Engineer: The target is a DUF3551 domain-containing protein from Xanthobacteraceae: MKRLFGLFVVLAALGGFSAQAQPLPEICAKKKSCFMTFDGPDRGFCQAYVEGKSCFMAFNDASDRGWCQHLREGKSCMMALDGDARRDCEAGRVPREHRRWMRLCSTW

The starting nanobody is: QLQLVESGGGLVQAGGSMRLSCAASRNVDIHATGWHRQAPGKQRELVAKIIFALPEYADSVKGRFTISRDNTKNTVYLQMNSLKVEDTAVYYCAARILGEAPTYWGQGTQVTVSS

Analyst: All structures and binding effects here are computed predictions, not experimental findings.

Engineer: Numbering each chain sequentially, does A101G in CDR3 make a worse binder than the starting design?

Analyst: No, it is predicted to bind about the same. The alanine rests against target A29, whereas glycine only grazes target C28, so that methyl contact seems dispensable. The starting design remains the current lead.

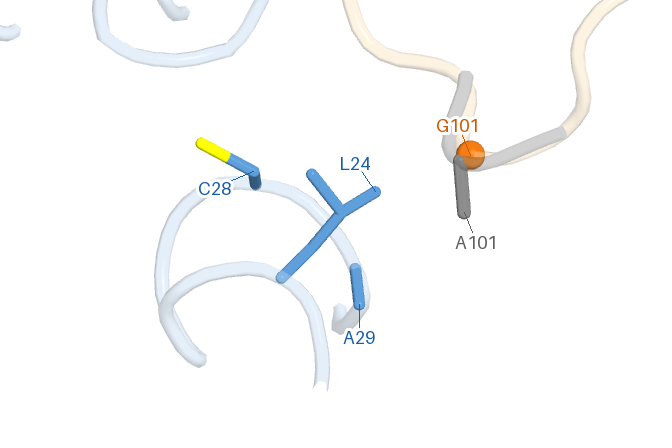
A101G near target L24, C28 and A29, with the old side chain gray, the new orange and the target blue. Each close-up shows one of several predicted models, with close polar atoms joined by dashes; only those that persist from model to model count as bonds in the text.

Engineer: Does binding survive I51F, F52Y and A53M in CDR2 intact?

Analyst: No, predicted binding weakens. In the current lead, I51 meets target M102 and R103, F52 lies against target Y49, R72 and M102, and A53 shares a backbone hydrogen bond with target L71. The mutant cannot be placed reliably. Three larger side chains may crowd the loop, but none can be blamed individually.

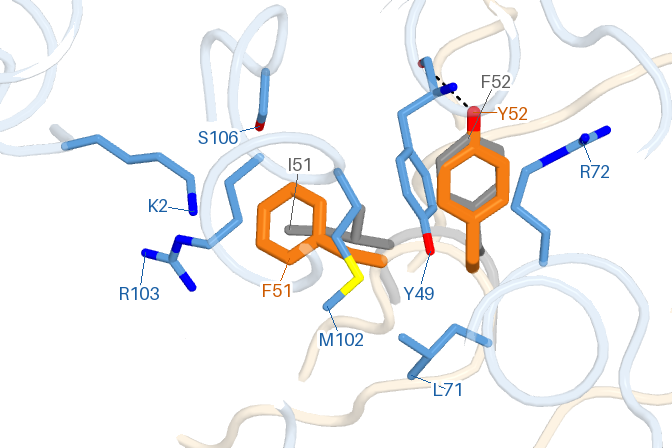
F52Y and I51F with target Y49, R72, M102 and R103.

Engineer: Should E100L in CDR3 be considered a gain-of-binding variant?

Analyst: No, the predicted effect is neutral. Glutamate only brushes target C28, and leucine finds no lasting partner. Binder I51 also loses contact with target R103, at no apparent cost.

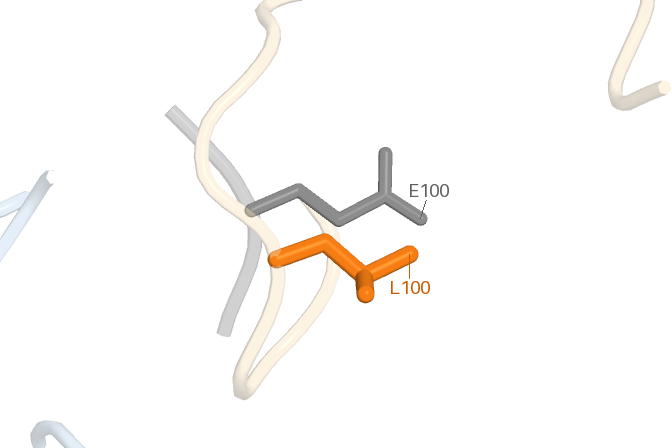
E100L, with no target residue close enough to draw.

Engineer: Could L54F, E56W and G99E weaken the interaction?

Analyst: Yes, they are predicted to weaken it greatly, leaving no dependable binding arrangement. Binder L54 had touched target M102, binder E56 had a salt bridge with target R103, and binder G99 skimmed target K30 and V50. Tryptophan cannot supply that charge pair, which is one possible cause.

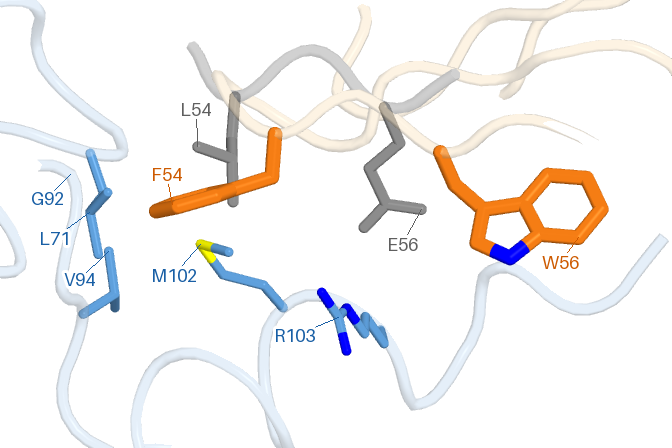
L54F and E56W with target V94, M102 and R103.

Engineer: In what direction, if any, would I30M, A53Y and L98I move binding?

Analyst: Upward, by prediction, and all three enter the current lead. Binder Y53 keeps the backbone bond to target L71 and extends across target R72, E73 and G74. Binder I98 adds target E51 to its contact with target G52. Binder position 30 stays unengaged, while binder H31 leaves target S106. The broad tyrosine ring plausibly helps by covering more surface, though its effect is not isolated.

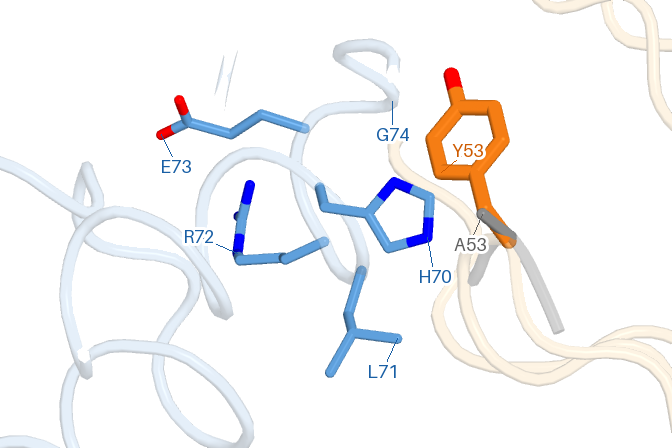
A53Y beside target L71, R72, E73 and G74.

Engineer: Would D29A with F52L be considered affinity-maturing?

Analyst: No, predicted affinity erodes sharply. Alanine removes CDR1's salt bridge to target R72, and leucine touches target L71 in place of Y49, R72 and M102. The binder shifts, and its H31 and Y53 lose their hydrogen bonds to the target backbone. Either mutation could be responsible.

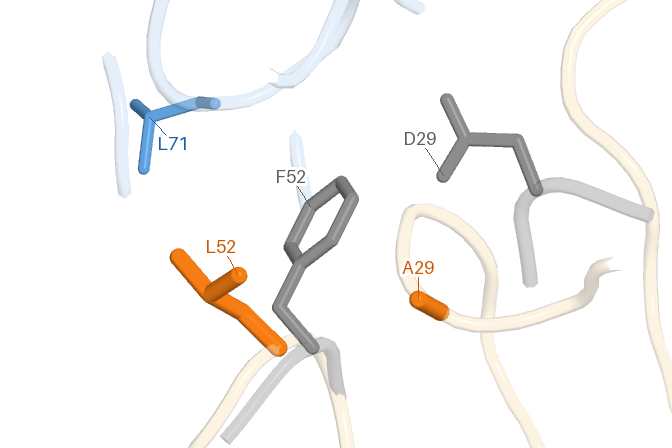
F52L and D29A with target L71, the old binder overlaid on the new pose.

Engineer: Is the binder worse than the current lead after A32V, T33L and I51V?

Analyst: No, it should bind about the same, and the lead is unchanged. Binder V32 keeps target W108 and adds S106, binder position 33 still only skims W108, and binder V51 keeps target M102 but gives up R103. These may be minor or offsetting changes.

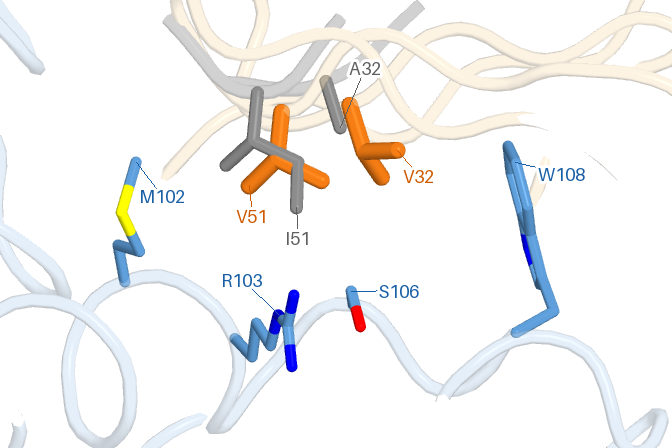
I51V and A32V with target M102, R103, S106 and W108.

Engineer: Does binding survive A94S in CDR3?

Analyst: Yes, it is predicted to stay intact, though the mutation is not kept. Serine preserves alanine's contact with target W108 and adds a hydrogen bond to it. The cost of taking a hydroxyl out of water may cancel that gain.

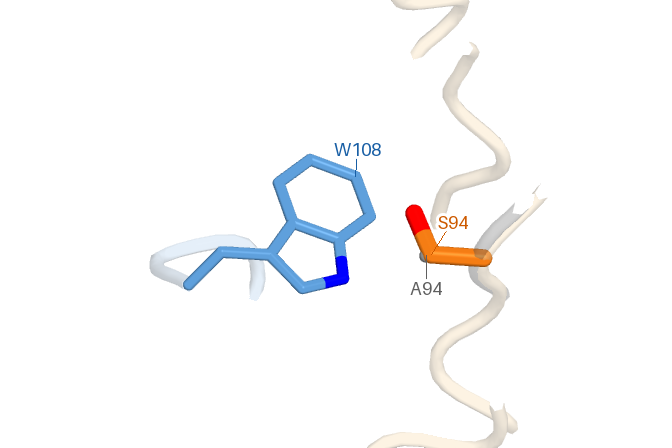
A94S beside target W108.

Engineer: Is T33F with I98K a gain-of-binding design?

Analyst: No, it is predicted to lose binding. Binder position 33 remains at the fringe of target W108, and the lysine meets target E51 and G52 as isoleucine does. Binder Y53 loses some contact with target L71, but that also happens with A94S, so the contacts do not explain the drop.

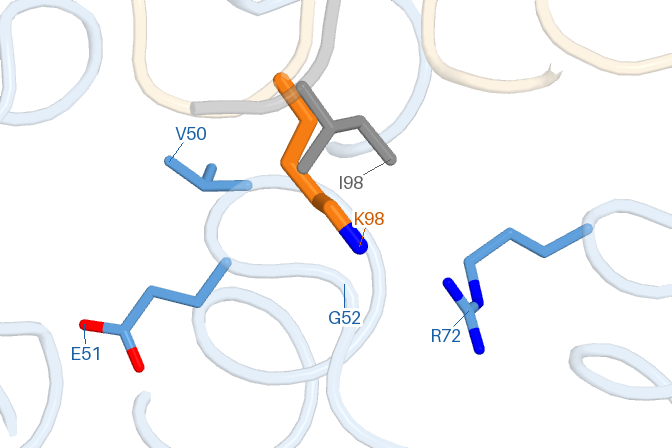
I98K with target V50, E51, G52 and R72.

Engineer: Could K49G and Y53F weaken the interaction?

Analyst: Yes, they are expected to. Binder K49 lies against target W108 and hydrogen-bonds to its backbone, and glycine does neither. Binder F53 still covers target R72 through G74 but loses target L71, including the backbone bond. Either loss could matter.

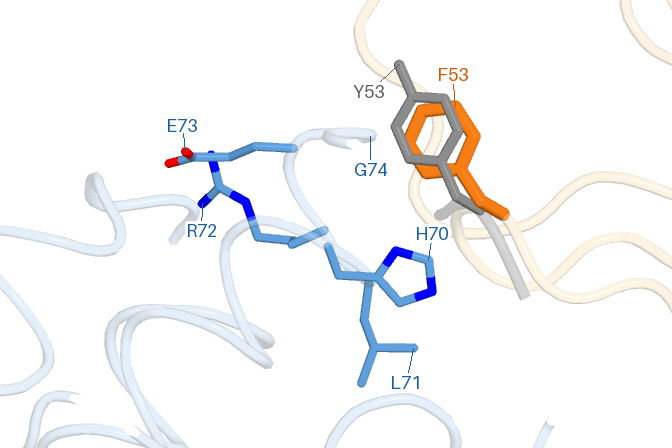
Y53F with target L71, R72, E73 and G74.

Engineer: Which way, if any, would Y53R alone move binding?

Analyst: Downward, in the prediction. Arginine keeps the backbone bond to target L71 but loses target R72 and E73. Binder H31 and R96 also lose hydrogen bonds to target M102 and C105, respectively. A flat ring probably suits this stretch better than a flexible, charged chain.

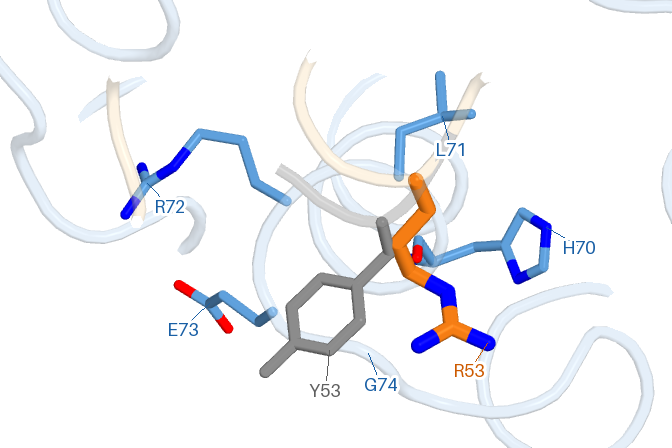
Y53R with target residues H70 through G74.

Engineer: Would F52V with L54Q mature affinity?

Analyst: No, computed affinity falls steeply. Valine gives up target Y49 and R72, touching V94 and M102. Glutamine loses leucine's hydrophobic contacts with target V94 and M102 and only brushes R103. The binder moves, perhaps because a smaller side chain and a polar one fit this patch poorly.

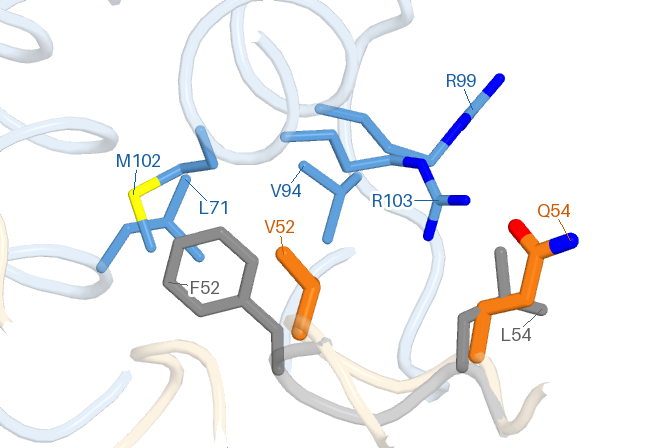
F52V and L54Q with target V94, M102 and R103, the old binder overlaid on the new pose.

Engineer: Do Y53L, E56D and I98F make a worse binder than the current lead?

Analyst: Yes, it is predicted to bind far worse. The mutations replace the ring along target L71 through G74, shorten the acid paired with target R103, and enlarge the residue beside target E51 and G52. The new placement is too uncertain to separate their effects.

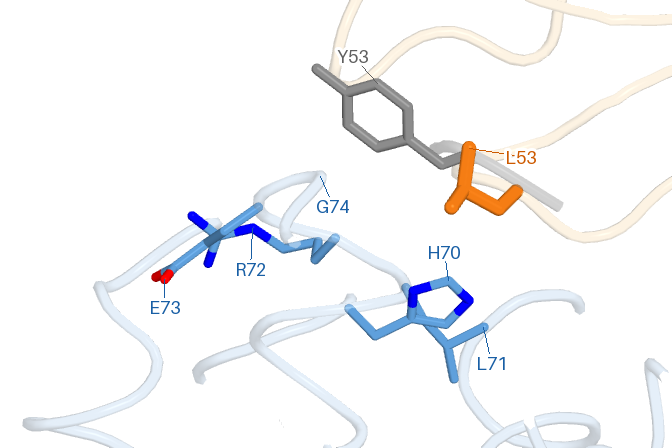
Y53L with target residues H70 through G74.

Engineer: Does binding survive T33L and G99T intact?

Analyst: Yes, and it is predicted to improve, so both join the current lead. Binder position 33 still only grazes target W108. Binder T99 lightly touches target E51 as well as K30, and neighboring binder I98 gains a backbone hydrogen bond to target K30, although binder R96 now sits near that like charge. Threonine may steady CDR3, since T33L also appears in a neutral design, but neither mutation is tested alone.

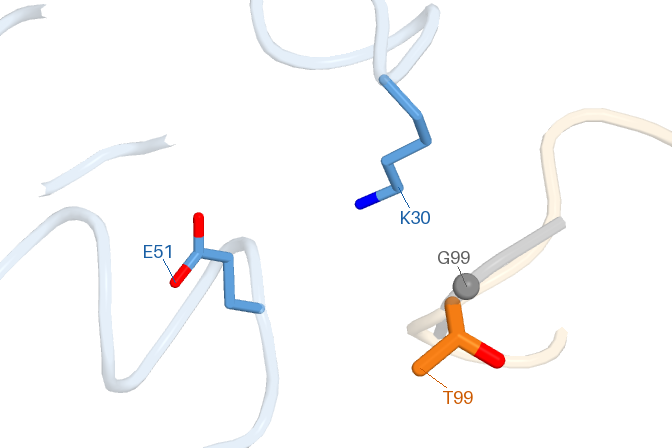
G99T beside target K30 and E51.

Engineer: Should F52Y alone count as a gain-of-binding variant?

Analyst: No, it loses predicted binding. Tyrosine keeps target Y49, R72 and M102 and adds a hydrogen bond to the Y49 backbone. However, the binder shifts, losing its D29 salt bridge to target R72 and its H31 bond to target M102. Accommodating the hydroxyl apparently costs more than it returns.

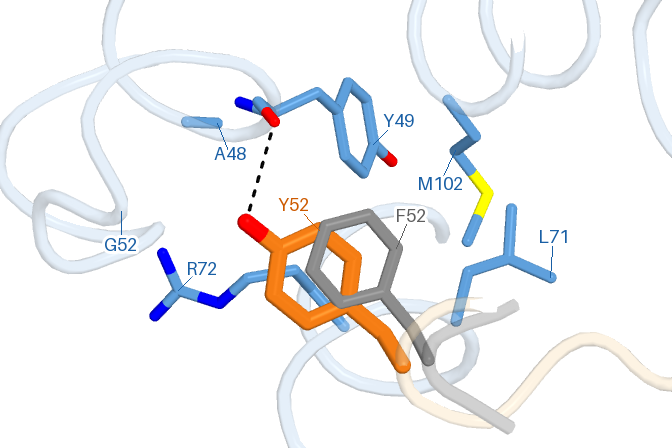
F52Y with target Y49, R72 and M102.

Engineer: Could F52L and T99I weaken the interaction?

Analyst: Yes, severely, according to the prediction. Leucine retains target Y49 and M102 but not R72, while isoleucine leaves target K30 and E51 for L24. The binder again shifts and loses those D29 and H31 links. Both designs containing F52L fare badly, which points toward the missing ring without isolating it.

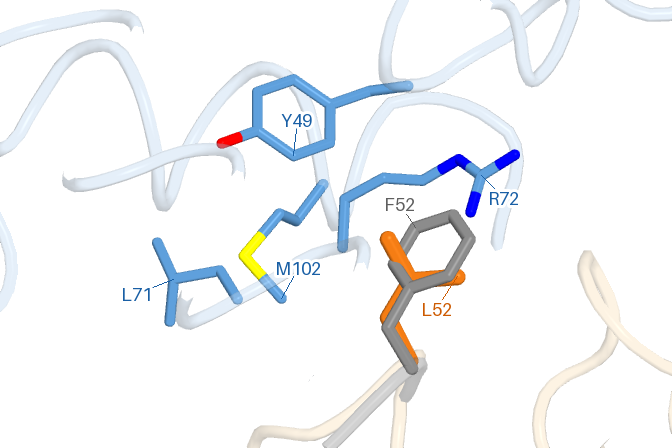
F52L with target Y49, L71, R72 and M102.

Engineer: In what direction, if any, would I51V and T99S move binding?

Analyst: Far downward, as modelled. Valine keeps target M102. Serine gains a hydrogen bond to the backbone of target E51, but binder I98 loses its bond to target K30. That may contribute, yet earlier leads lack this bond too, so the size of the drop is unexplained.

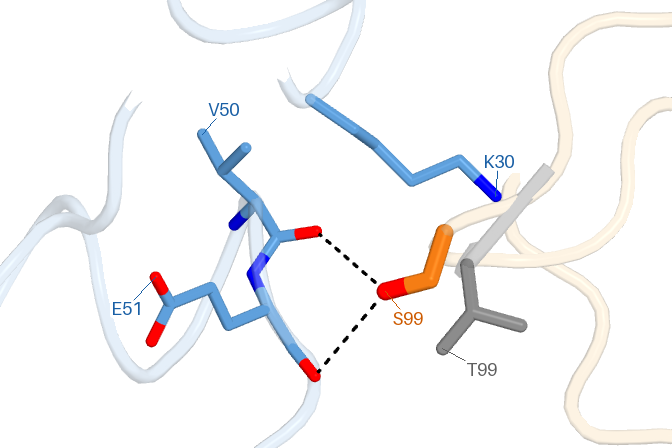
T99S with target K30, V50 and E51.

Engineer: Would A101T be considered affinity-maturing?

Analyst: Yes, predicted affinity rises, and this becomes the current lead. Alanine has no stable partner by this stage, whereas threonine lightly touches target L24, C28 and A29. Binder K49 loses a hydrogen bond to target S106. Threonine may fill a little space at the rim, but such faint contacts are a thin explanation.

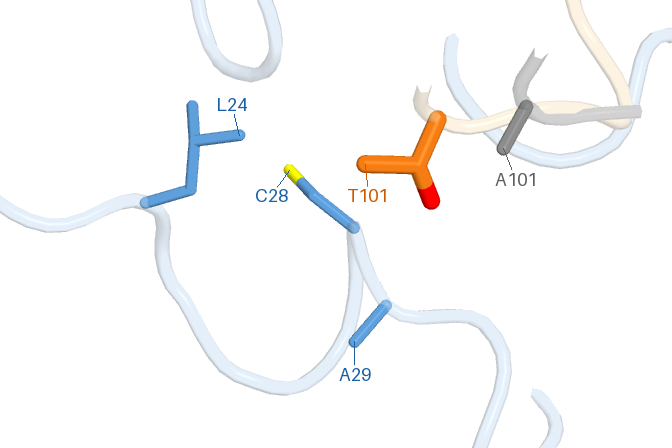
A101T near target L24, C28 and A29.

Engineer: Is the binder worse than the current lead after F52V alone?

Analyst: Yes, it is predicted to bind far worse, with no trustworthy placement. Valine is probably too small to span target Y49, R72 and M102 as phenylalanine does.

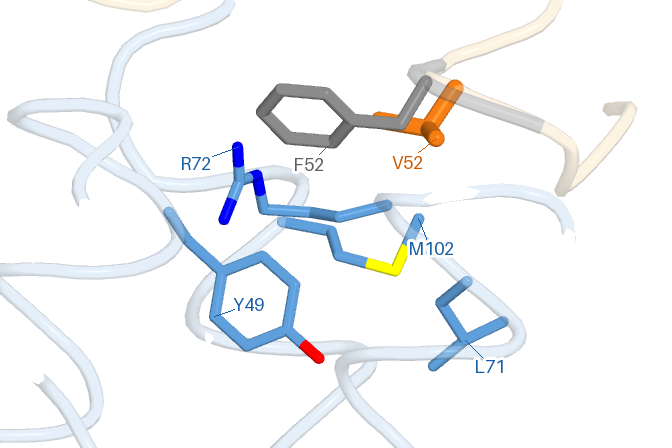
F52V with target Y49, L71, R72 and M102.

Engineer: Which design is best overall?

Analyst: The one carrying I30M, T33L, A53Y, L98I, G99T and A101T. It has a confidently modelled interface and is predicted to bind far better than the start: QLQLVESGGGLVQAGGSMRLSCAASRNVDMHALGWHRQAPGKQRELVAKIIFYLPEYADSVKGRFTISRDNTKNTVYLQMNSLKVEDTAVYYCAARIITETPTYWGQGTQVTVSS

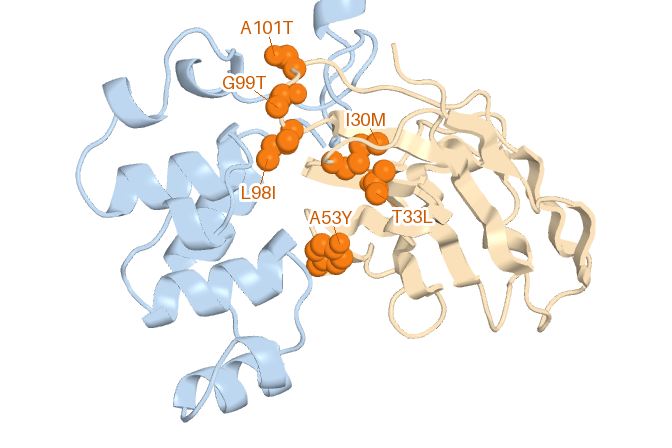
The final complex, with the target pale blue, the binder pale orange and side chains that differ from the start as orange spheres.

Engineer: What does this target want from a binder?

Analyst: The predictions most clearly favor two aromatic residues in CDR2: phenylalanine at 52, against target Y49, R72 and M102, and tyrosine at 53, along target L71 through G74. The favored design also sets its hydrophobic I51 and L54 against target M102, whose backbone bonds to binder H31. Its acidic D29 and E56 pair with target R72 and R103, and its A32, H36, L46, K49, A94 and T103 surround target W108, though most of these roles are not tested singly.

In CDR3, the predictions favor isoleucine at 98, with its backbone bonded to target K30, and threonines at 99 and 101. They argue against shrinking or hydroxylating binder F52, putting arginine at 53 and, less certainly, replacing binder D29, K49, L54 or E56. They do not reward a new hydrogen bond that comes at the expense of existing ones.